# A nanobody interface with a Peregrinibacteria DUF5655 protein

The surface covered by this nanobody (VHH) centers on a target helix with both charged and hydrophobic side chains, alongside the target's C-terminal strand and tail. The target is a DUF5655 domain-containing protein from unclassified Candidatus Peregrinibacteria, and the sequence may represent a single domain. All structures and binding effects here come from computational prediction, not from measurement.

Target sequence: MILICRSILKKELNPLKDYFSMEVVIESILKAQKGLGEEIKGSPMKNSKLVKVYLTGKRCAVRVVHLLLVNKNHWIPLVLRLKKDKQVGENISIHNPAFKKLLEKNIDLVLEDLKNGDYKSLSLL

Starting nanobody: QVQLQESGGGLVQPGGSLRLSCAASGTIPKDNIMGWYRQAPGKERELVASIYGTTQRVYAESVEGRFTISRDNVKNTLYLQMNSLKPEDTAMYYCRDGRSGSWGQGTQVTVSS

Numbering runs sequentially along each chain and follows no antibody scheme. Mutations are always in the nanobody, and each variant is built on and compared with the working design, the best one up to that point.

In the starting model, nanobody Ile33, Tyr37 and Arg96 gather around target Glu23. CDR2 lies across the helix from target Ile26 to Lys34 and, with the adjoining framework, makes backbone hydrogen bonds to target Ser121, Ser123 and Leu125.

## CDR2 and the edges of the site

The first variant is Asp31→Arg + Val58→His. Asp31 in CDR1 has no steady target contact, while Val58 in CDR2 packs against target Ile26 and Leu122. In the prediction, the pair appears strongly detrimental to binding. No reliable pose emerges. A polar ring may suit that hydrophobic patch poorly, though the charge reversal at 31 could also be responsible.

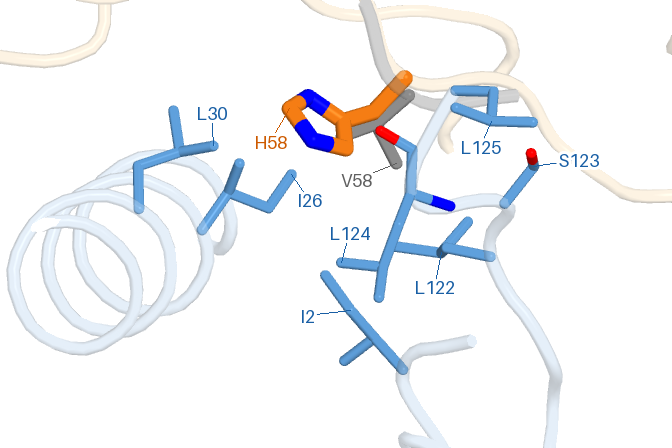
Val58→His near target Ile26, Leu30 and Leu122, with the old side chain gray, the new one orange and target residues blue. Throughout, dashed lines are the polar contacts of just the one model drawn; the description keeps to bonds found in a majority of the models.

Arg99→Lys alters a CDR3 residue that makes no consistent contact. It would seem that this leaves predicted affinity about where it was. The lysine keeps the charge and only grazes target Thr56, and the mutation is not carried forward.

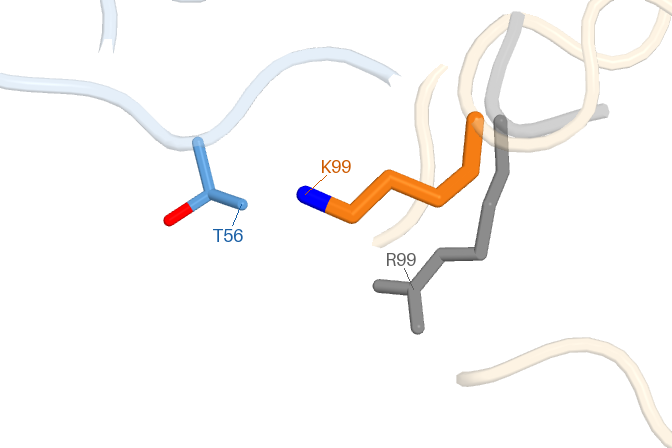
Arg99→Lys beside target Thr56.

Tyr59→His + Gly101→Leu spans two loops. Tyr59 in CDR2 forms a backbone hydrogen bond with target Ser123 and rests on Leu125, while Gly101 in CDR3 has no regular partner. Predicted binding goes up, and this becomes the working design. His59 keeps the backbone bond but gives up the packing. Leu101 settles against target Asp18, Phe20, Ser21 and Lys58, and nanobody Gly98 gains a backbone hydrogen bond to target Ser21. The added CDR3 contact is a plausible cause, although this variant cannot separate the two mutations.

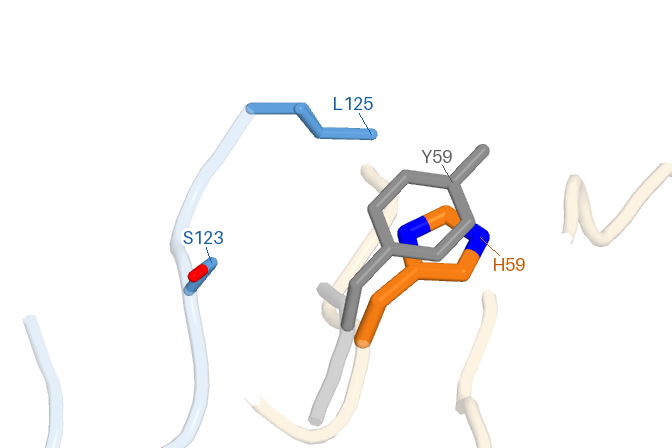
Tyr59→His with target Ser123 and Leu125.

In Gly35→Met + Tyr52→Asn, the CDR1 glycine lies just within reach of target Glu23, and the CDR2 tyrosine covers target Glu27 and Leu30. Modeling suggests that the pair greatly loosens binding. The nanobody finds no dependable placement. Methionine may crowd the space near target Glu23, or asparagine may be too small to replace the aromatic ring.

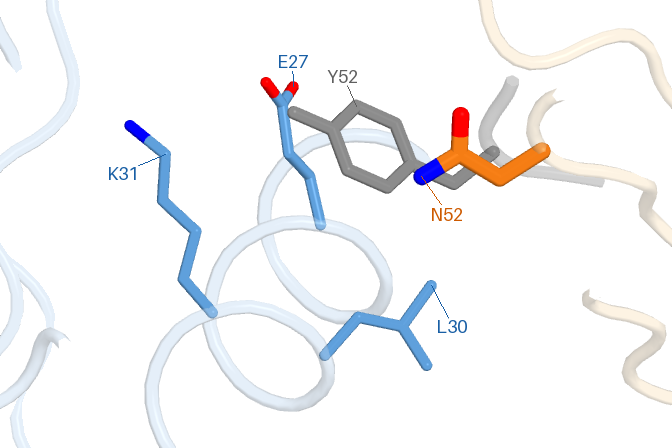
Tyr52→Asn near target Glu27, Leu30 and Lys31.

## CDR3 and the charged face of the helix

Leu101→Arg replaces the CDR3 side chain nestled against target Asp18, Phe20, Ser21 and Lys58. Relative to the working design, predicted binding deteriorates. The arginine loses that packing and comes close to target Arg59, where the like charges probably repel.

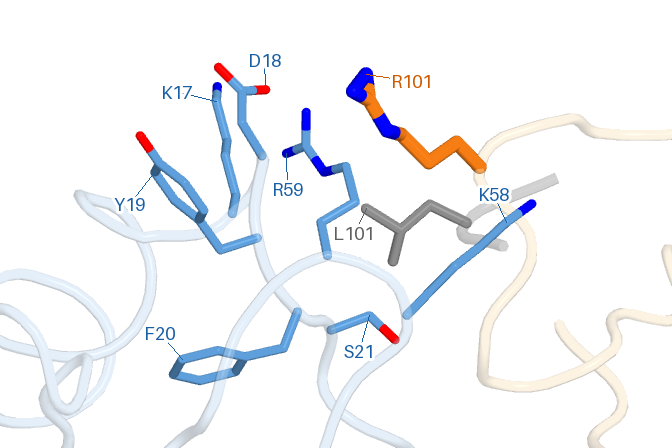
Leu101→Arg among target Asp18, Phe20, Ser21, Lys58 and Arg59.

Gln56→Arg + Gly98→Arg adds two positive charges. Gln56 in CDR2 leans on target Leu30 and Lys34, and Gly98 in CDR3 supplies the backbone bond to target Ser21. The combination appears detrimental to modeled binding. Arg56 hydrogen-bonds to target Gln33 but sits near the positive Lys34. Arg98 forms a salt bridge with target Glu27, while nanobody Arg99 loses the one it had by now formed there, and Leu101 leaves target Asp18. The new bridge thus seems merely to replace an existing one.

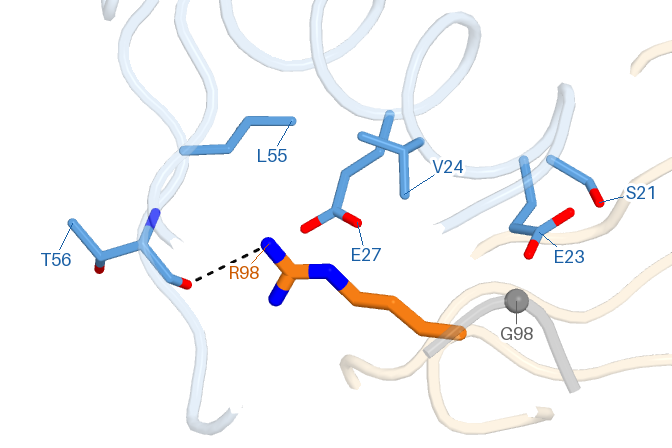
Gly98→Arg near target Ser21, Glu23, Val24 and Glu27.

Next is Asp31→Leu + Arg99→Lys. Asp31 still has no steady contact, and Arg99 bridges to target Glu27 while lying near the like-charged target Lys31. It would seem that the pair leaves predicted affinity higher, and both mutations enter the working design. Lys99 keeps the bridge, avoids target Lys31 and hydrogen-bonds to the backbone of target Thr56. Leu31 has no lasting contact. Since Arg99→Lys alone made little difference earlier, the gain may depend on the altered CDR3 surroundings, on the change at 31, or on both.

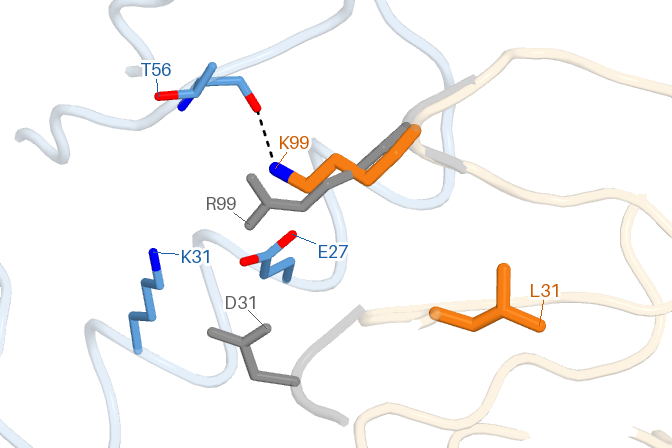
Arg99→Lys and Asp31→Leu, with target Glu27, Lys31 and Thr56.

## The hydrophobic patch, Glu23 and the neighboring loop of the target

Gln56→Asp + Val58→Phe changes two CDR2 residues. Gln56 touches target Leu30 and hydrogen-bonds to Lys34, and Val58 fits among target Ile2, Ile26, Leu30 and Leu122. Computed binding is sharply down against the working design. Asp56 gains a salt bridge to target Lys34, and Phe58 trades target Leu122 for Leu124. Elsewhere, nanobody Arg96 loses its bridge to target Glu23, and Glu64 its packing on target Ser123. The larger ring may shift the nanobody, but neither mutation is tested alone.

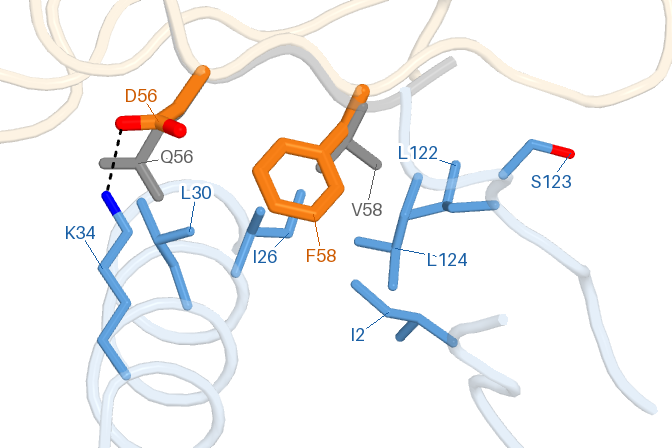
Val58→Phe and Gln56→Asp, with target Ile2, Ile26, Leu30, Lys34, Leu122 and Leu124.

Arg96→Ile replaces the CDR3 residue that forms the salt bridge with target Glu23. The model suggests that this loosens binding severely, and it cannot settle on a pose. Isoleucine offers neither charge nor hydrogen bonds, so it probably leaves the target carboxylate poorly compensated.

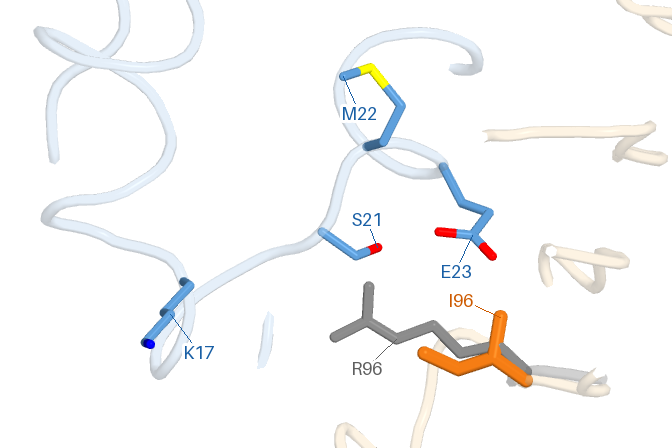
Arg96→Ile, overlaid on the earlier design's pose, near target Ser21, Met22 and Glu23.

Leu101→Gly restores the starting residue, removing the side chain that meets target Asp18, Phe20, Ser21 and Lys58. Predicted binding deteriorates steeply. Glycine holds no steady contact, and the bond from nanobody Gly98 to target Ser21 disappears too. This isolates the leucine's contribution and suggests that it both packs against the target loop and positions the CDR3 backbone.

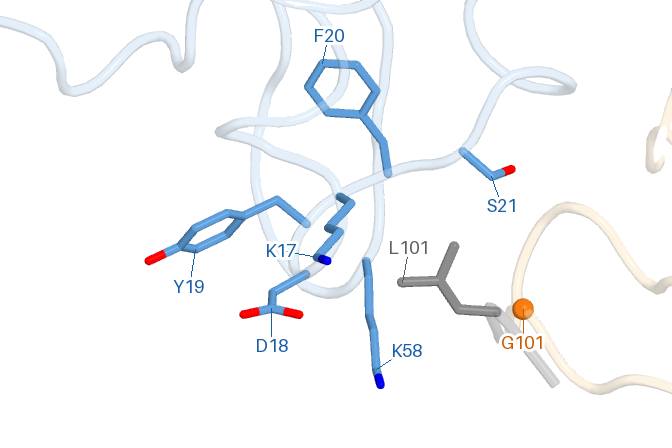
Leu101→Gly beside target Asp18, Phe20, Ser21 and Lys58.

Arg96→Ser + Lys99→Asp changes the CDR3 partners of target Glu23 and Glu27, with Lys99 also bonded to the target Thr56 backbone. The pair appears highly detrimental to predicted binding. Ser96 still hydrogen-bonds to target Glu23, and Asp99 rests on target Lys58, but both salt bridges are gone. Nanobody Leu47 picks up target Ile26, while Gly98 and Leu101 lose much of their hold on the target loop. CDR3 probably needs positive charge opposite these glutamates.

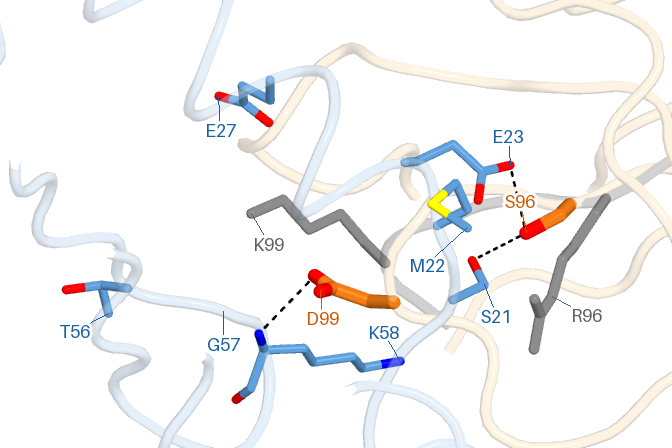
Lys99→Asp and Arg96→Ser, with target Ser21, Glu23, Glu27, Thr56 and Lys58.

## Around the helix and the C-terminal tail

In Gly35→Arg + Arg57→Glu, Gly35 only brushes target Glu23, and Arg57 in CDR2 makes a backbone hydrogen bond with target Leu125. It would seem that the pair leaves predicted affinity far lower. No trustworthy pose results. Position 35 may lack room even for a complementary charge, or Glu57 may be unfavorable near the end of the target chain.

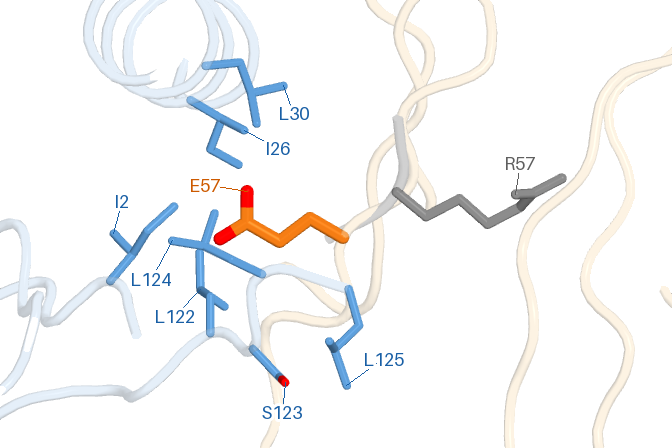
Arg57→Glu, superimposed on the earlier design's pose, near target Leu122, Ser123, Leu124 and Leu125.

Tyr52→Asp + Gln56→Leu alters the CDR2 ring lying on target Glu27 and the glutamine contacting target Leu30 and Lys34. Modeled binding is far down. Asp52 scarcely reaches target Leu30, and Leu56 keeps its packing there but cannot hydrogen-bond to Lys34. Nanobody His59 gains contact with target Leu125. Losing the ring and placing an acid near target Glu27 are plausible costs, as is the missing hydrogen bond.

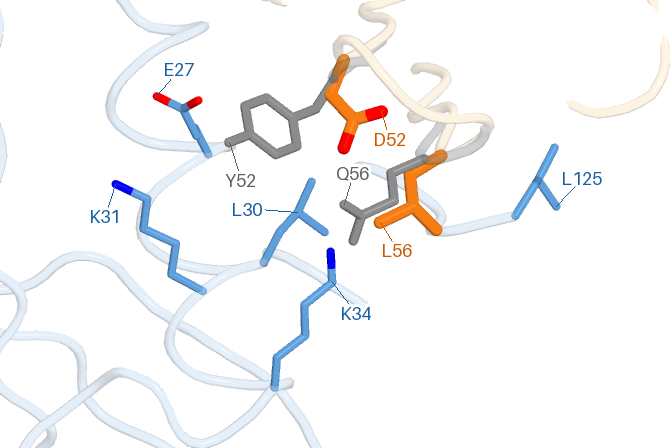
Gln56→Leu and Tyr52→Asp, with target Glu27, Leu30, Lys31 and Lys34.

Arg96→Tyr puts an aromatic residue in place of the arginine paired with target Glu23. The modeled complex suggests that this loosens binding substantially. Tyr96 packs against target Ser21 and Glu23, and His59 reaches target Leu125, but Leu101 slips off target Asp18. Isoleucine, serine and tyrosine at 96 all lack the positive charge, which points to the salt bridge as the important feature.

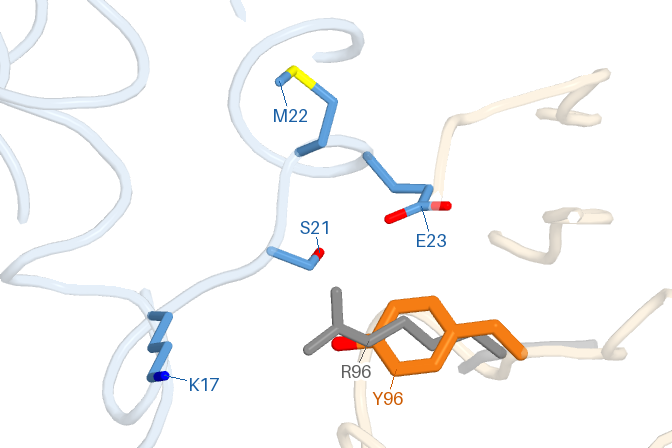
Arg96→Tyr near target Ser21, Met22 and Glu23.

## CDR1 and its neighbors on the helix

Ile33→Tyr + Lys99→Tyr replaces the CDR1 residue packed on target Glu23, Ile26 and Glu27, along with the lysine bound to target Glu27 and Thr56. Predicted binding deteriorates greatly. Tyr33 hydrogen-bonds to target Glu27, while Tyr99 only skims target Thr56, Gly57 and Lys58. Nanobody Tyr52 gains contacts with target Glu23 and Ile26, but Arg96 loses its bridge and Val58 leaves target Ile2. The rearrangement apparently cannot make up for two missing salt bridges.

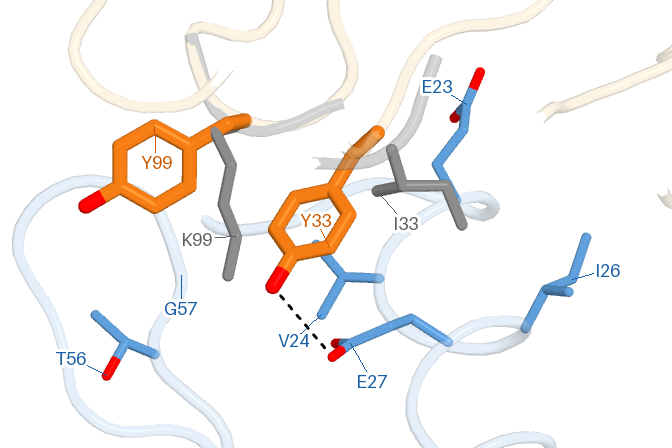
Ile33→Tyr and Lys99→Tyr, with target Glu23, Ile26, Glu27 and Thr56.

Ile33→Pro changes only the CDR1 residue resting on target Glu23, Ile26 and Glu27. It appears beneficial to predicted binding and joins the working design. Proline keeps target Glu23 and Glu27 and exchanges Ile26 for Val24. Nanobody Glu44 gains a salt bridge to target Arg6, Tyr52 reaches target Lys31, and Arg96 adds packing on target Glu23. The compact ring may stiffen CDR1 and let the nanobody seat more closely.

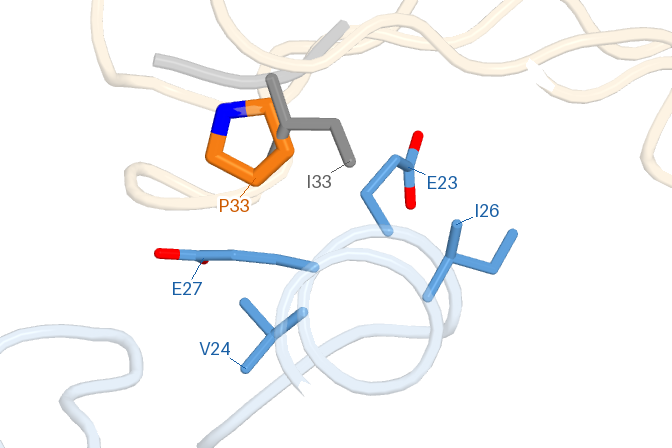
Ile33→Pro against target Glu23, Val24, Ile26 and Glu27.

Gly98→Gln + Leu101→Val involves the CDR3 glycine bonded to target Ser21 and the leucine covering target Asp18 through Ser21 and Lys58. It would seem that the pair leaves computed affinity much lower. Gln98 only grazes target Glu27 and Lys58, and Val101 hardly meets target Lys58. Tyr52 gains target Ile26 and Leu30, but Pro33 loses target Val24 and Glu27, and the Glu44 bridge breaks. Valine may be too short, or glutamine may disturb a backbone shape that glycine permits.

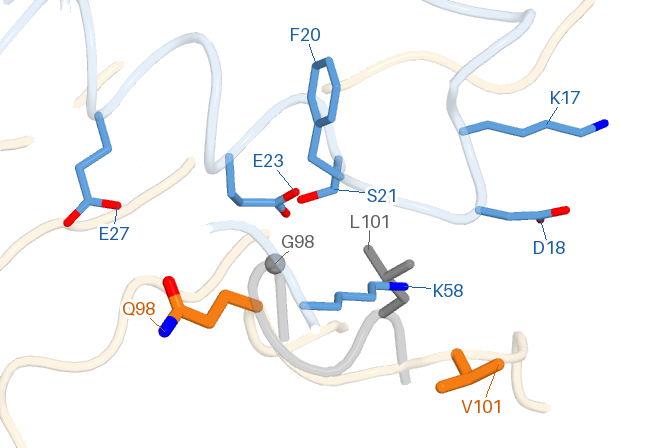
Leu101→Val and Gly98→Gln, with target Asp18, Phe20, Ser21, Glu27 and Lys58.

Ser50→Asn + Arg57→Lys changes two CDR2 side chains in light contact, Ser50 with target Glu23 and Ile26, and Arg57 with target Ser123 through Leu125. Predicted binding goes down. Asn50 packs more fully on the same two residues, and Lys57 stays peripheral. Meanwhile Pro33 loses target Val24 and Glu27, and Tyr52 loses target Lys31, so the extra bulk at 50 may nudge its neighbors away.

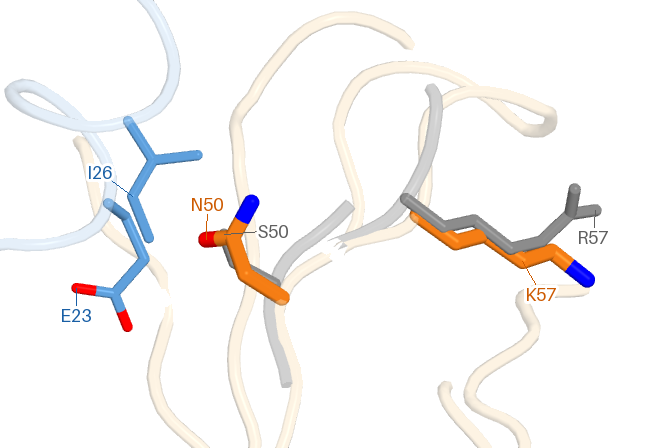
Arg57→Lys and Ser50→Asn, with target Glu23 and Ile26.

Pro33→His replaces the ring set against target Glu23, Val24 and Glu27. The model suggests that this loosens binding considerably. His33 hydrogen-bonds to target Glu27 but gives up the other two contacts. Tyr52 moves from target Lys31 toward Glu23 and Ile26, Val58 leaves target Ile2, and Arg96 loses packing on target Glu23. This echoes the Tyr33 variant and suggests that an aromatic side chain here displaces the surrounding interface.

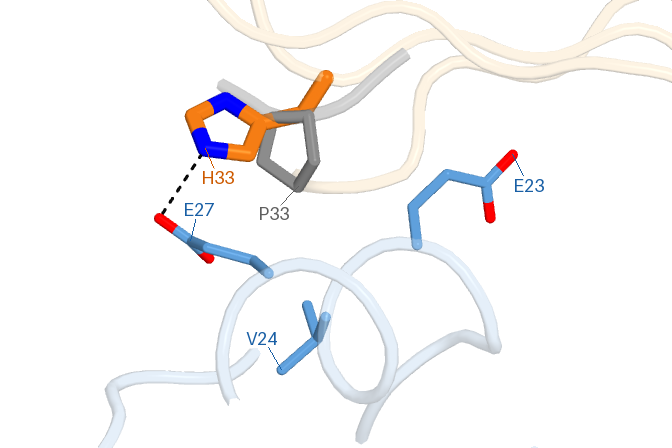
Pro33→His beside target Glu23, Val24 and Glu27.

## The complete interface

The best design overall carries Asp31→Leu + Ile33→Pro + Tyr59→His + Arg99→Lys + Gly101→Leu. It is predicted to bind far better than the starting nanobody, and its modeled interface is confident.

Final nanobody: QVQLQESGGGLVQPGGSLRLSCAASGTIPKLNPMGWYRQAPGKERELVASIYGTTQRVHAESVEGRFTISRDNVKNTLYLQMNSLKPEDTAMYYCRDGKSLSWGQGTQVTVSS

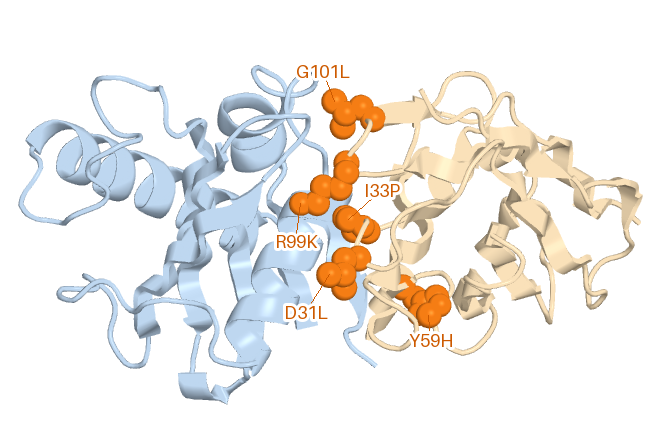
The final complex, with the target pale blue, the nanobody pale orange and side chains that differ from the start as orange spheres.

The predictions favor positive side chains opposite the helix glutamates: Arg96 for target Glu23 and, with less direct evidence, Lys99 for target Glu27. They also favor a compact proline at 33 against the helix and a leucine at 101 against target Asp18 through Ser21 and Lys58, with Gly98 bonding to target Ser21.

Evidence from paired mutations supports keeping Val58 in the patch formed by target Ile2, Ile26 and Leu122, the Tyr52 ring on target Glu27 and Lys31, Gln56 by target Leu30 and Lys34, and small residues at 35 and 50. Nanobody His59 and Glu61 hold target Ser123 and Ser121 through backbone bonds. In the framework, Tyr37 hydrogen-bonds to target Glu23, and Glu44 and Glu46 pair with target Arg6 and Lys120, though none of these three is varied.

The predictions disfavor uncharged residues at 96, aromatic residues at 33, and glycine or arginine at 101. They also argue against accepting a new hydrogen bond or salt bridge when it comes at the expense of the contacts around target Glu23 or the packing of CDR3.